The target was a RelE family toxin component of a toxin-antitoxin system from Bacteroidales.

Target sequence: MNYSITTSSYFDVAAKKLAKKYPSFKDDLVNFGKSLLENPKQGTELAPGIRKIRMAIKSKGKGKSGGARVITYNFITHEMDGEIVLLLIYDKEDASTAKVNVLKEIIKEEGYPIQ

Starting nanobody, numbered sequentially along the chain: QVQLVESGGGLVQPGGSLRLSCAASGSNFSKNDMGWYRQAPGKQRELVAHIGVYGGTKYADSVKGRFTISRDNAKNTVYLQMNSLKPEDTAVYYCNEEKTYFSWELRRFLTEILSWGQGTQVTVSS

Predicted structure:
């Protein structure tokens, strides 16, 4: 199974804010993406294909548990190909996990395939 | 400037084994993915095996169960253990180094090939 990783508009807005706040963020995001490509089904499954994954923010200095949370949506695009969308990202200290019904509405609004 | 040097190729009989090595210099080896490709005469270069920075591996179907890719970050070296070799494995084997990055403009992660080695010949014949 070959995955590509893309981002939602909600993720992009939040990620740009975190990049301004934390000097290490752009490198941390790249390391997160590499890890996700090697292990597409990590973290906690909140609903089918929807996962919450911890991401360290190195300049924050609190490891993965004290860093950011990334909400992902995995779906099949072809028989041997899939896509991982980074739906949301938030600093652990600033927010809690969005409810599943909100996540499903974002998936629908952004036009991703429903599985 | 990144330089990759392959070694360990040679002539071997069918059913035999070889271990290829690829030594990297001038690179941040531990932060990049590594791959082995091969090119037989008259054919396109094809992926054989790939290893990520966290140890995840991928193999071409034609070599699964016979070839094993590994890396040693302390030696800046990637290896390809080739067992149960067949005549169709005859090719020049190249290693490469790849960087993953995020494109804010395209809103996706992309991979860029940083370098290729010079190649090492593997010949499997009776």
């Amino acid at each position: 199974m070959n995955y590509s990783i893309t981002t939602s508009s909600y993720f992009d807005v939040a990620a740009k804010k975190l990049a301004k706040k934390y000097p290490s963020f752009k490198d941390d995001l790249v390391n997160f993406g590499k890890s996700l490509l090697e292990n597409p089904k990590q973290g906690t499954e909140l609903a089918p294909g929807i996962r919450k994954i911890r991401m360290a923010i190195k300049s924050k200095g609190k490891g993965k548990s004290g860093g950011a949370r990334v909400i992902t949506y995995n779906f099949i695009t072809h028989e041997m190909d899939g896509e991982i969308v980074l739906l949301l990202i938030y600093d652990k200290e600033d927010a809690s996990t969005a409810k599943v019904n909100v996540l499903k509405e974002i998936i629908k609004e952004e036009g991703y395939p429903i599985q | 400037q990144v330089q990759l040097v392959e070694s360990g190729g040679g002539l071997v009989q069918p059913g035999g084994s070889l271990r290829l090595s690829c030594a990297a210099s001038g690179s941040n080896f531990s932060k990049n993915d590594m791959g082995w490709y091969r090119q037989a005469p008259g054919k396109q270069r094809e992926l054989v095996a790939h290893i990520g920075v966290y140890g995840g591996t991928k193999y071409a179907d034609s070599v699964k169960g016979r070839f094993t890719i590994s890396r040693d970050n302390a030696k800046n070296t990637v290896y390809l253990q080739m067992n149960s070799l067949k005549p169709e494995d005859t090719a020049v084997y190249y290693c490469n180094e790849e960087k993953t990055y995020f494109s804010w403009e395209l809103r996706r992660f992309l991979t860029e090939i940083l370098s290729w080695g010079q190649g090492t010949q593997v010949t499997v014949s009776s």

All structures and binding changes described here were computed, with each variant judged by its predicted interface, and none was measured.

## Step 1: T100W

T100W, in the binder's CDR3, greatly reduced predicted binding relative to the starting design, which served as the first reference. Thr100 had rested against Lys34 on a target helix. With tryptophan there, the complex could not be modelled with confidence. A bulky indole may not fit the space that the small, branched threonine occupied. The substitution was dropped.

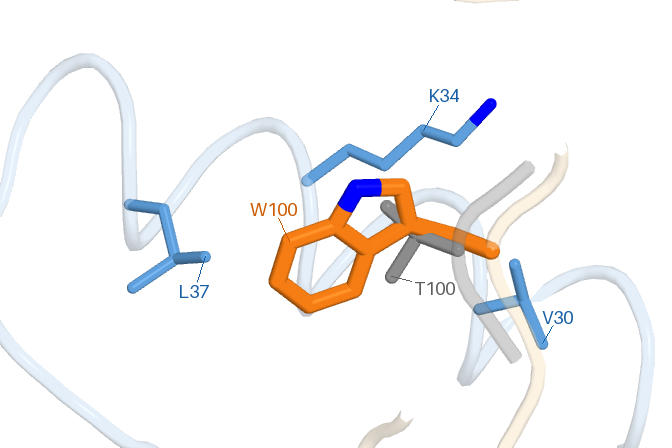
Close-up of T100W with target Val30, Lys34 and Leu37, showing the old side chain in gray, the new one in orange and the target's residues in blue. The close-ups each come from a single predicted structure, whose polar contacts are dashed; the discussion ignores those that don't recur across predictions.

## Step 2: F102Y

Predicted binding was essentially unchanged by F102Y. Phe102, in CDR3, lay against Thr7 on a target strand and Leu29 on a target helix. Tyrosine kept both contacts and added a hydrogen bond to Thr7. Elsewhere, binder Arg107 gained a hydrogen bond to the backbone of target Ser8 but lost its salt bridge with target Asp12. These polar changes may have cancelled out, and the reference kept its phenylalanine.

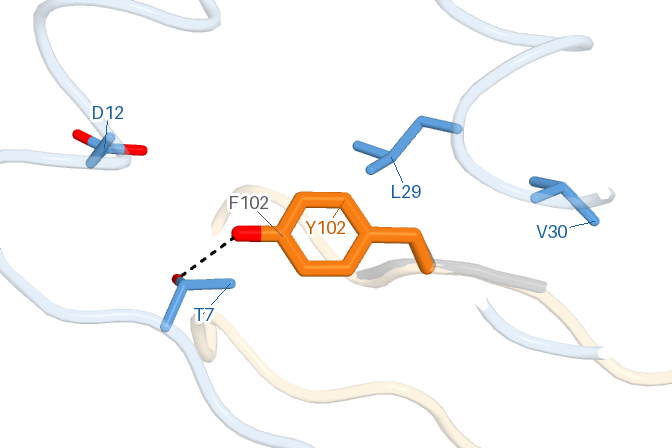
F102Y, shown with target Thr7, Asp12, Leu29 and Val30.

## Step 3: R108F

With R108F, predicted binding fell sharply. Arg108 of CDR3 had leaned on Thr6 in the target strand, and the phenylalanine variant gave no reliable binding pose. That modest contact does not explain so large a loss, though a flexible, charged side chain may suit this polar spot better than a rigid, hydrophobic ring. Arg108 was retained.

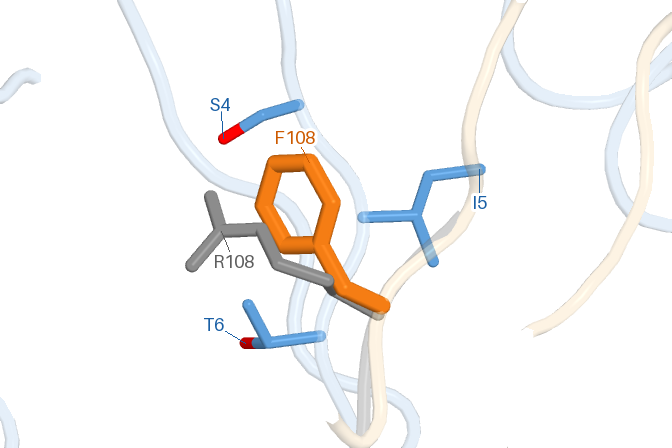
R108F beside target Ser4, Ile5 and Thr6.

## Step 4: F102A

F102A caused a large reduction in predicted binding. Alanine removed the ring that had reached target Thr7 and Leu29, and the binder's placement became uncertain. Since tyrosine had been tolerated, the likely requirement was a ring to fill the space between the target's strand and helix, which a methyl group cannot do. The reference stayed as it was.

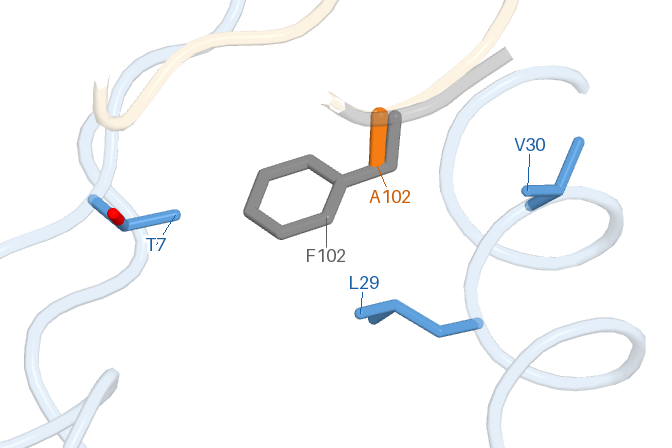
F102A with target Thr7, Leu29 and Val30.

## Step 5: Y54R

The CDR2 substitution Y54R strongly reduced predicted binding. Tyr54 had lain across target Lys34, Ser35 and Glu38, while its backbone formed a hydrogen bond to Glu38. Arginine could in principle pair with that glutamate, but no dependable complex emerged. Losing the broad aromatic face probably hurt, and a positive charge near Lys34 may have added to the cost. Tyr54 stayed.

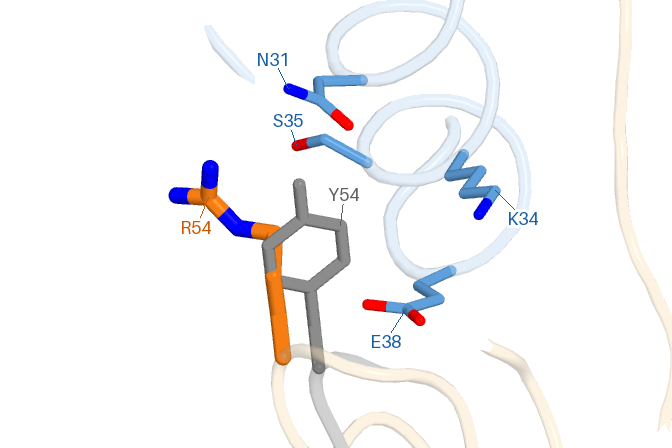
Y54R alongside target Asn31, Lys34, Ser35 and Glu38.

## Step 6: T100I

T100I improved predicted binding. Where threonine had touched only target Lys34, isoleucine kept that contact and also reached Leu37, about a turn further along the helix. Isoleucine branches at the beta carbon as threonine does, but is slightly larger and has no hydroxyl. It probably offered a better hydrophobic match to the leucine and the lysine's aliphatic stem, without the bulk of tryptophan. This variant became the reference.

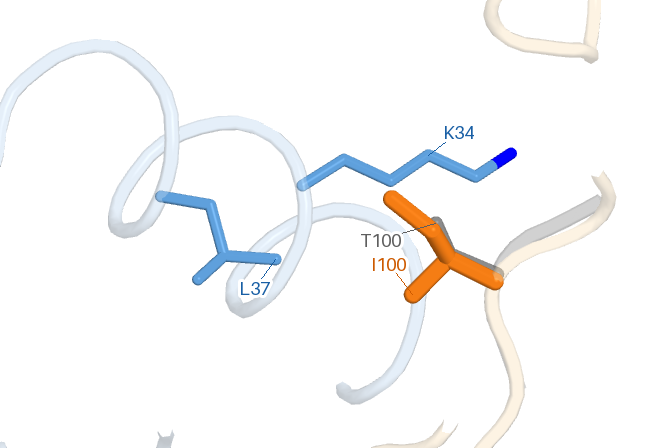
T100I next to target Lys34 and Leu37.

## Step 7: F109Y

F109Y left predicted binding about where it was. Phe109, in CDR3, made a backbone-to-backbone hydrogen bond with target Ile5, and its ring nestled against Ile5, Leu29 and Gly33. Tyrosine preserved all of this and added a hydrogen bond to the backbone of Leu29. The new bond may only have repaid the cost of taking a hydroxyl out of water. The substitution was not carried forward.

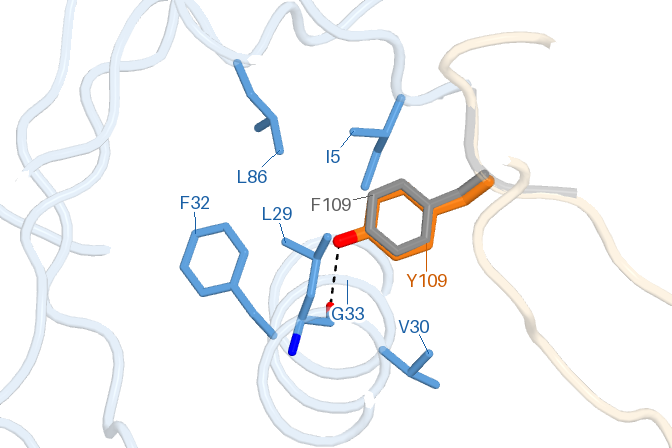
F109Y among target Ile5, Leu29, Gly33 and Leu86.

## Step 8: G56L

A steep drop in predicted binding followed G56L, in CDR2. The backbone of Gly56 had formed a hydrogen bond to target Glu38. Leucine kept it and laid its side chain against Glu38, while binder Lys58 gained a hydrogen bond to target Asn2. These added contacts do not account for the result. Possibly the loop needed a backbone shape that glycine adopts more easily, or leucine crowded the glutamate. The reference kept Gly56.

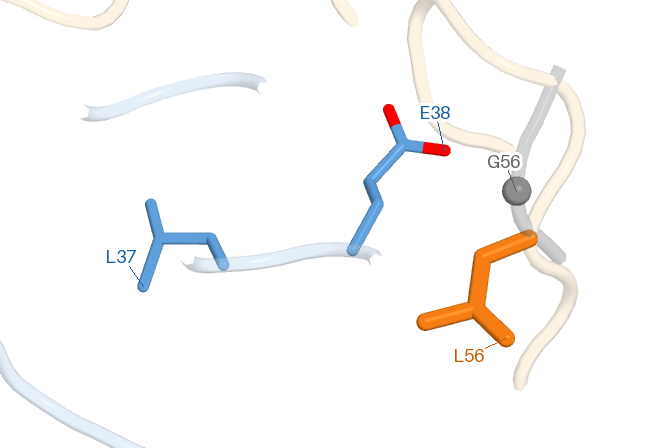
G56L near target Leu37 and Glu38.

## Step 9: Y54N

Predicted binding was greatly reduced by Y54N. Unlike the tyrosine, which had covered target Lys34, Ser35 and Glu38, asparagine made no consistent contact with the target. The backbone hydrogen bonds from binder Lys31 to target Lys34 and from binder Val53 to target Glu38 also disappeared, and binder Asp33 no longer lay near Glu38. Together with the arginine result, this suggested that the ring helped seat both CDR1 and CDR2 on the helix. Asparagine was rejected.

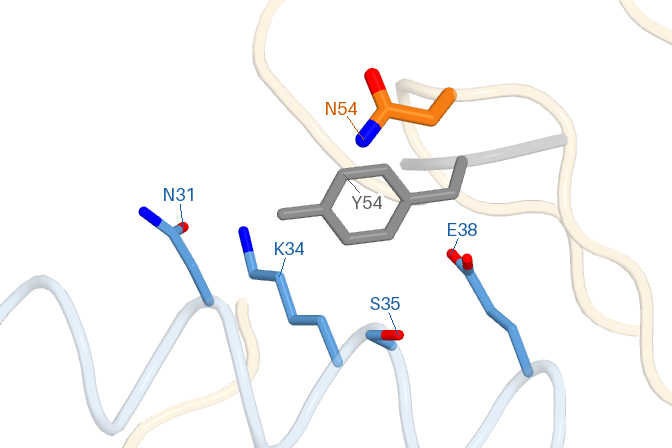
Y54N with target Asn31, Lys34, Ser35 and Glu38.

## Step 10: F102W

F102W also reduced predicted binding by a wide margin. In place of phenylalanine's fit against target Thr7 and Leu29, there was no trustworthy pose to inspect. Aromatic character alone was evidently insufficient: the site had accepted tyrosine, but the fused rings of tryptophan were probably too wide or the wrong shape. Phe102 remained in the reference.

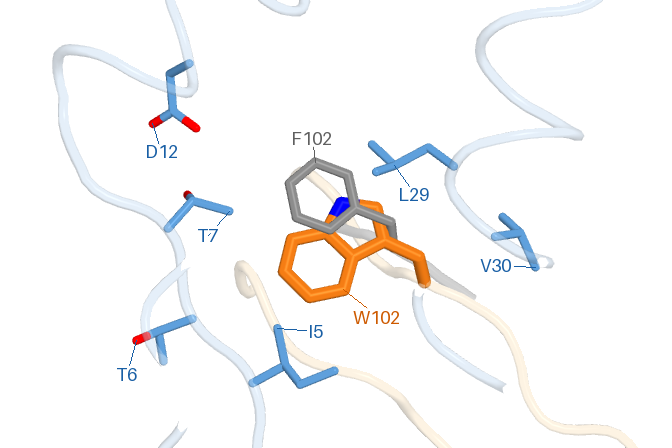
F102W surrounded by target Ile5, Thr7, Asp12 and Leu29.

## Step 11: V53K

For V53K, in CDR2, predicted binding was far below that of the reference. Val53 had sat against target Lys34 and formed a backbone hydrogen bond to target Glu38. The lysine variant could not be placed confidently on the target. A plausible reading is that it swapped a compact hydrophobic contact for repulsion from Lys34, which the nearby glutamate did not offset. Valine was kept.

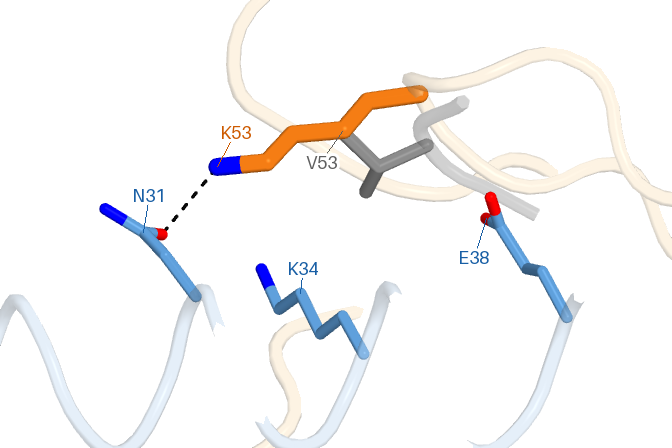
V53K facing target Asn31, Lys34 and Glu38.

## Step 12: F102T

F102T led to a major reduction in predicted binding. Threonine held neither of phenylalanine's contacts with target Thr7 and Leu29, and other parts of CDR3 loosened too. Binder Ile100 lost its packing against target Leu37, Trp104 against Lys26, and Arg107 against Asp12. Like alanine, threonine was probably too small for the space, and the wider losses suggested that the ring supported the surrounding loop. The reference did not change.

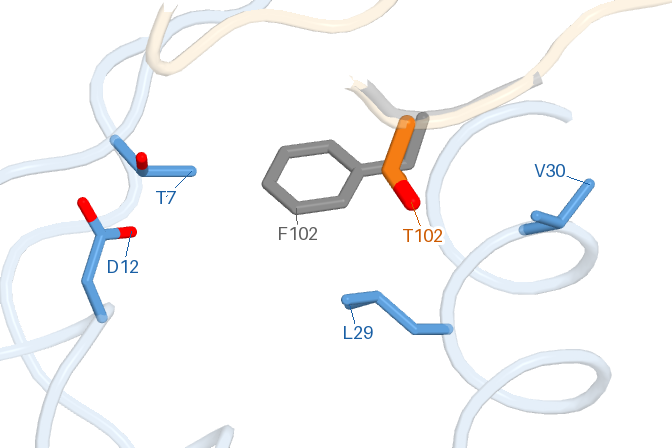
F102T with target Thr7, Asp12, Leu29 and Val30.

## Step 13: F109M

F109M reduced predicted binding, though less severely than the preceding substitution. Methionine retained the backbone hydrogen bond with target Ile5 and the packing on Ile5 and Leu29, but lost phenylalanine's contact with Gly33. Binder Ile100 also parted from target Leu37, and binder Trp104 from target Leu29. Glycine leaves an open patch on a helix, which the flat ring of phenylalanine or tyrosine probably covered better than a slender chain. Phe109 was retained.

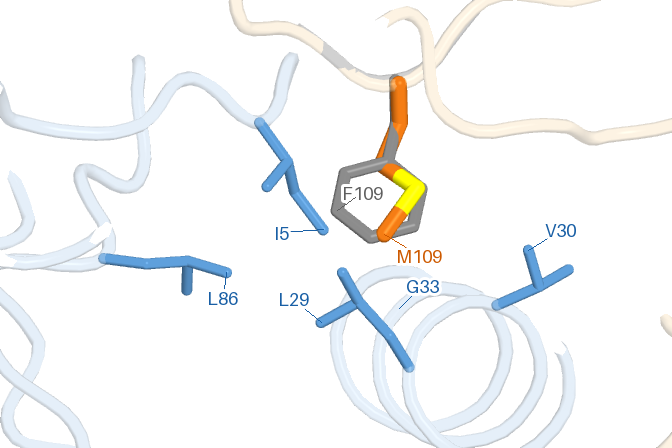
F109M shown against target Ile5, Leu29, Gly33 and Leu86.

## Step 14: Y54R

Y54R, this time on the reference carrying Ile100, again reduced predicted binding drastically. Tyrosine's contacts with target Lys34, Ser35 and Glu38 gave way to a complex too uncertain to interpret, as in step 5. The gain in CDR3 thus did not appear to make the CDR2 ring dispensable, and Tyr54 stayed.

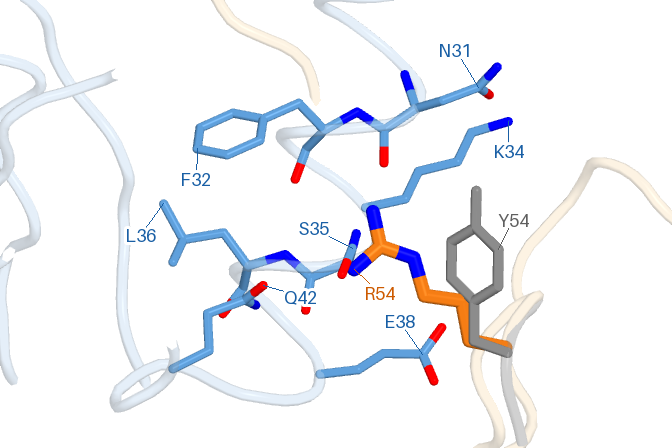
Y54R laid onto the earlier design's pose, with target Lys34, Ser35, Glu38 and Gln42.

## Step 15: K31E

Predicted binding improved with K31E, in CDR1. Lysine and glutamate made the same backbone hydrogen bond to target Lys34, and no salt bridge appeared, so the contacts alone do not explain the gain. Longer-range electrostatics may have been responsible, since a positive charge near the target's lysine had become a negative one. The variant, now carrying K31E+T100I, became the reference.

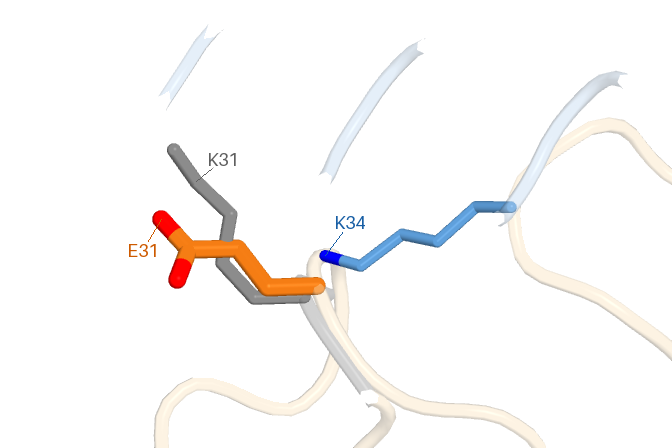
K31E beside target Lys34.

## Step 16: I100M

I100M reduced predicted binding heavily. Methionine kept isoleucine's contacts with target Lys34 and Leu37 and extended to Gly33. Binder Phe109 gained a contact with target Leu86, while binder Trp104 lost its contact with target Leu29. The size of the drop was not obvious from these changes. Since tryptophan had also fared badly here, the position seemed to favor a compact, beta-branched side chain, with longer ones perhaps shifting the rest of CDR3. Ile100 was kept.

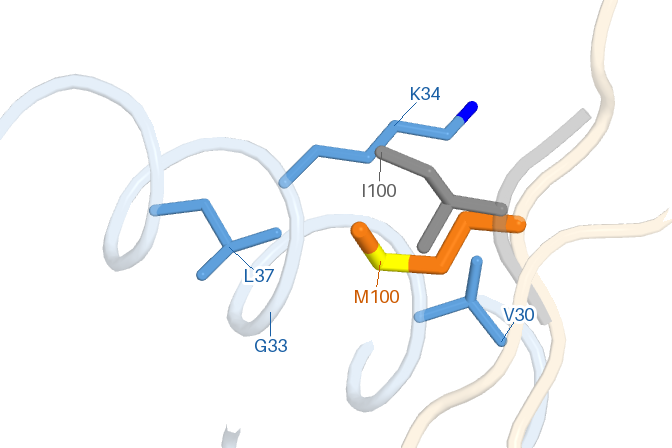
I100M with target Val30, Gly33, Lys34 and Leu37.

## The best design

The best design carried K31E+T100I. Its predicted binding was greatly improved over the start, and its interface was modelled with confidence.

Final sequence: QVQLVESGGGLVQPGGSLRLSCAASGSNFSENDMGWYRQAPGKQRELVAHIGVYGGTKYADSVKGRFTISRDNAKNTVYLQMNSLKPEDTAVYYCNEEKIYFSWELRRFLTEILSWGQGTQVTVSS

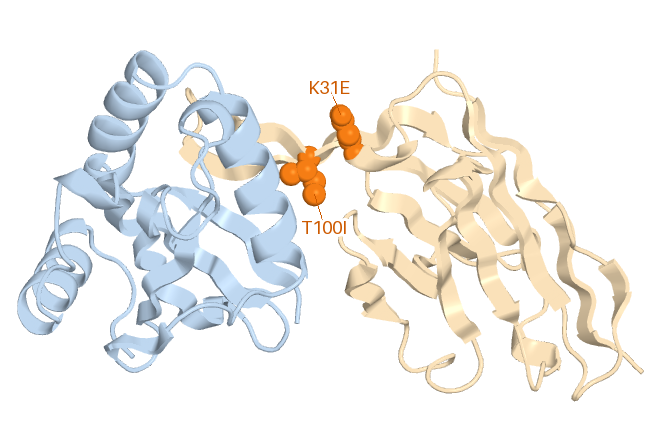
The whole final complex, with the target in pale blue, the binder in pale orange and the K31E and T100I side chains as orange spheres.

## What the predictions favored

The predictions favored a CDR3 that paired with the target's strand and filled the space beside the neighboring helix. Binder Arg107 and Phe109 made backbone hydrogen bonds with target Thr7 and Ile5. Positions 102 and 109 both met target Leu29 and did best with a six-membered aromatic ring, phenylalanine and tyrosine being about equal. Position 100 favored compact, branched isoleucine against target Lys34 and Leu37, and position 108 preferred arginine to phenylalanine over target Thr6. Binder Trp104 lay against target Ala15, Lys16, Lys26 and Leu29, and binder Arg107 formed a salt bridge with target Asp12, but neither was varied.

Around target Lys34 and Glu38, the favored binder had glutamate at 31, a small hydrophobic valine at 53, an aromatic tyrosine at 54 and glycine at 56. The backbone of residues 53 to 56 supplied hydrogen bonds to Glu38.

The predictions argued against positive charge near target Lys34, long or bulky side chains at binder position 100, and small residues or tryptophan at 102. Losing the ring at 54 or 109, or putting leucine at 56, was also unfavorable. Added contacts alone were a poor guide to predicted binding, and both gains came from substitutions that left the existing contacts intact.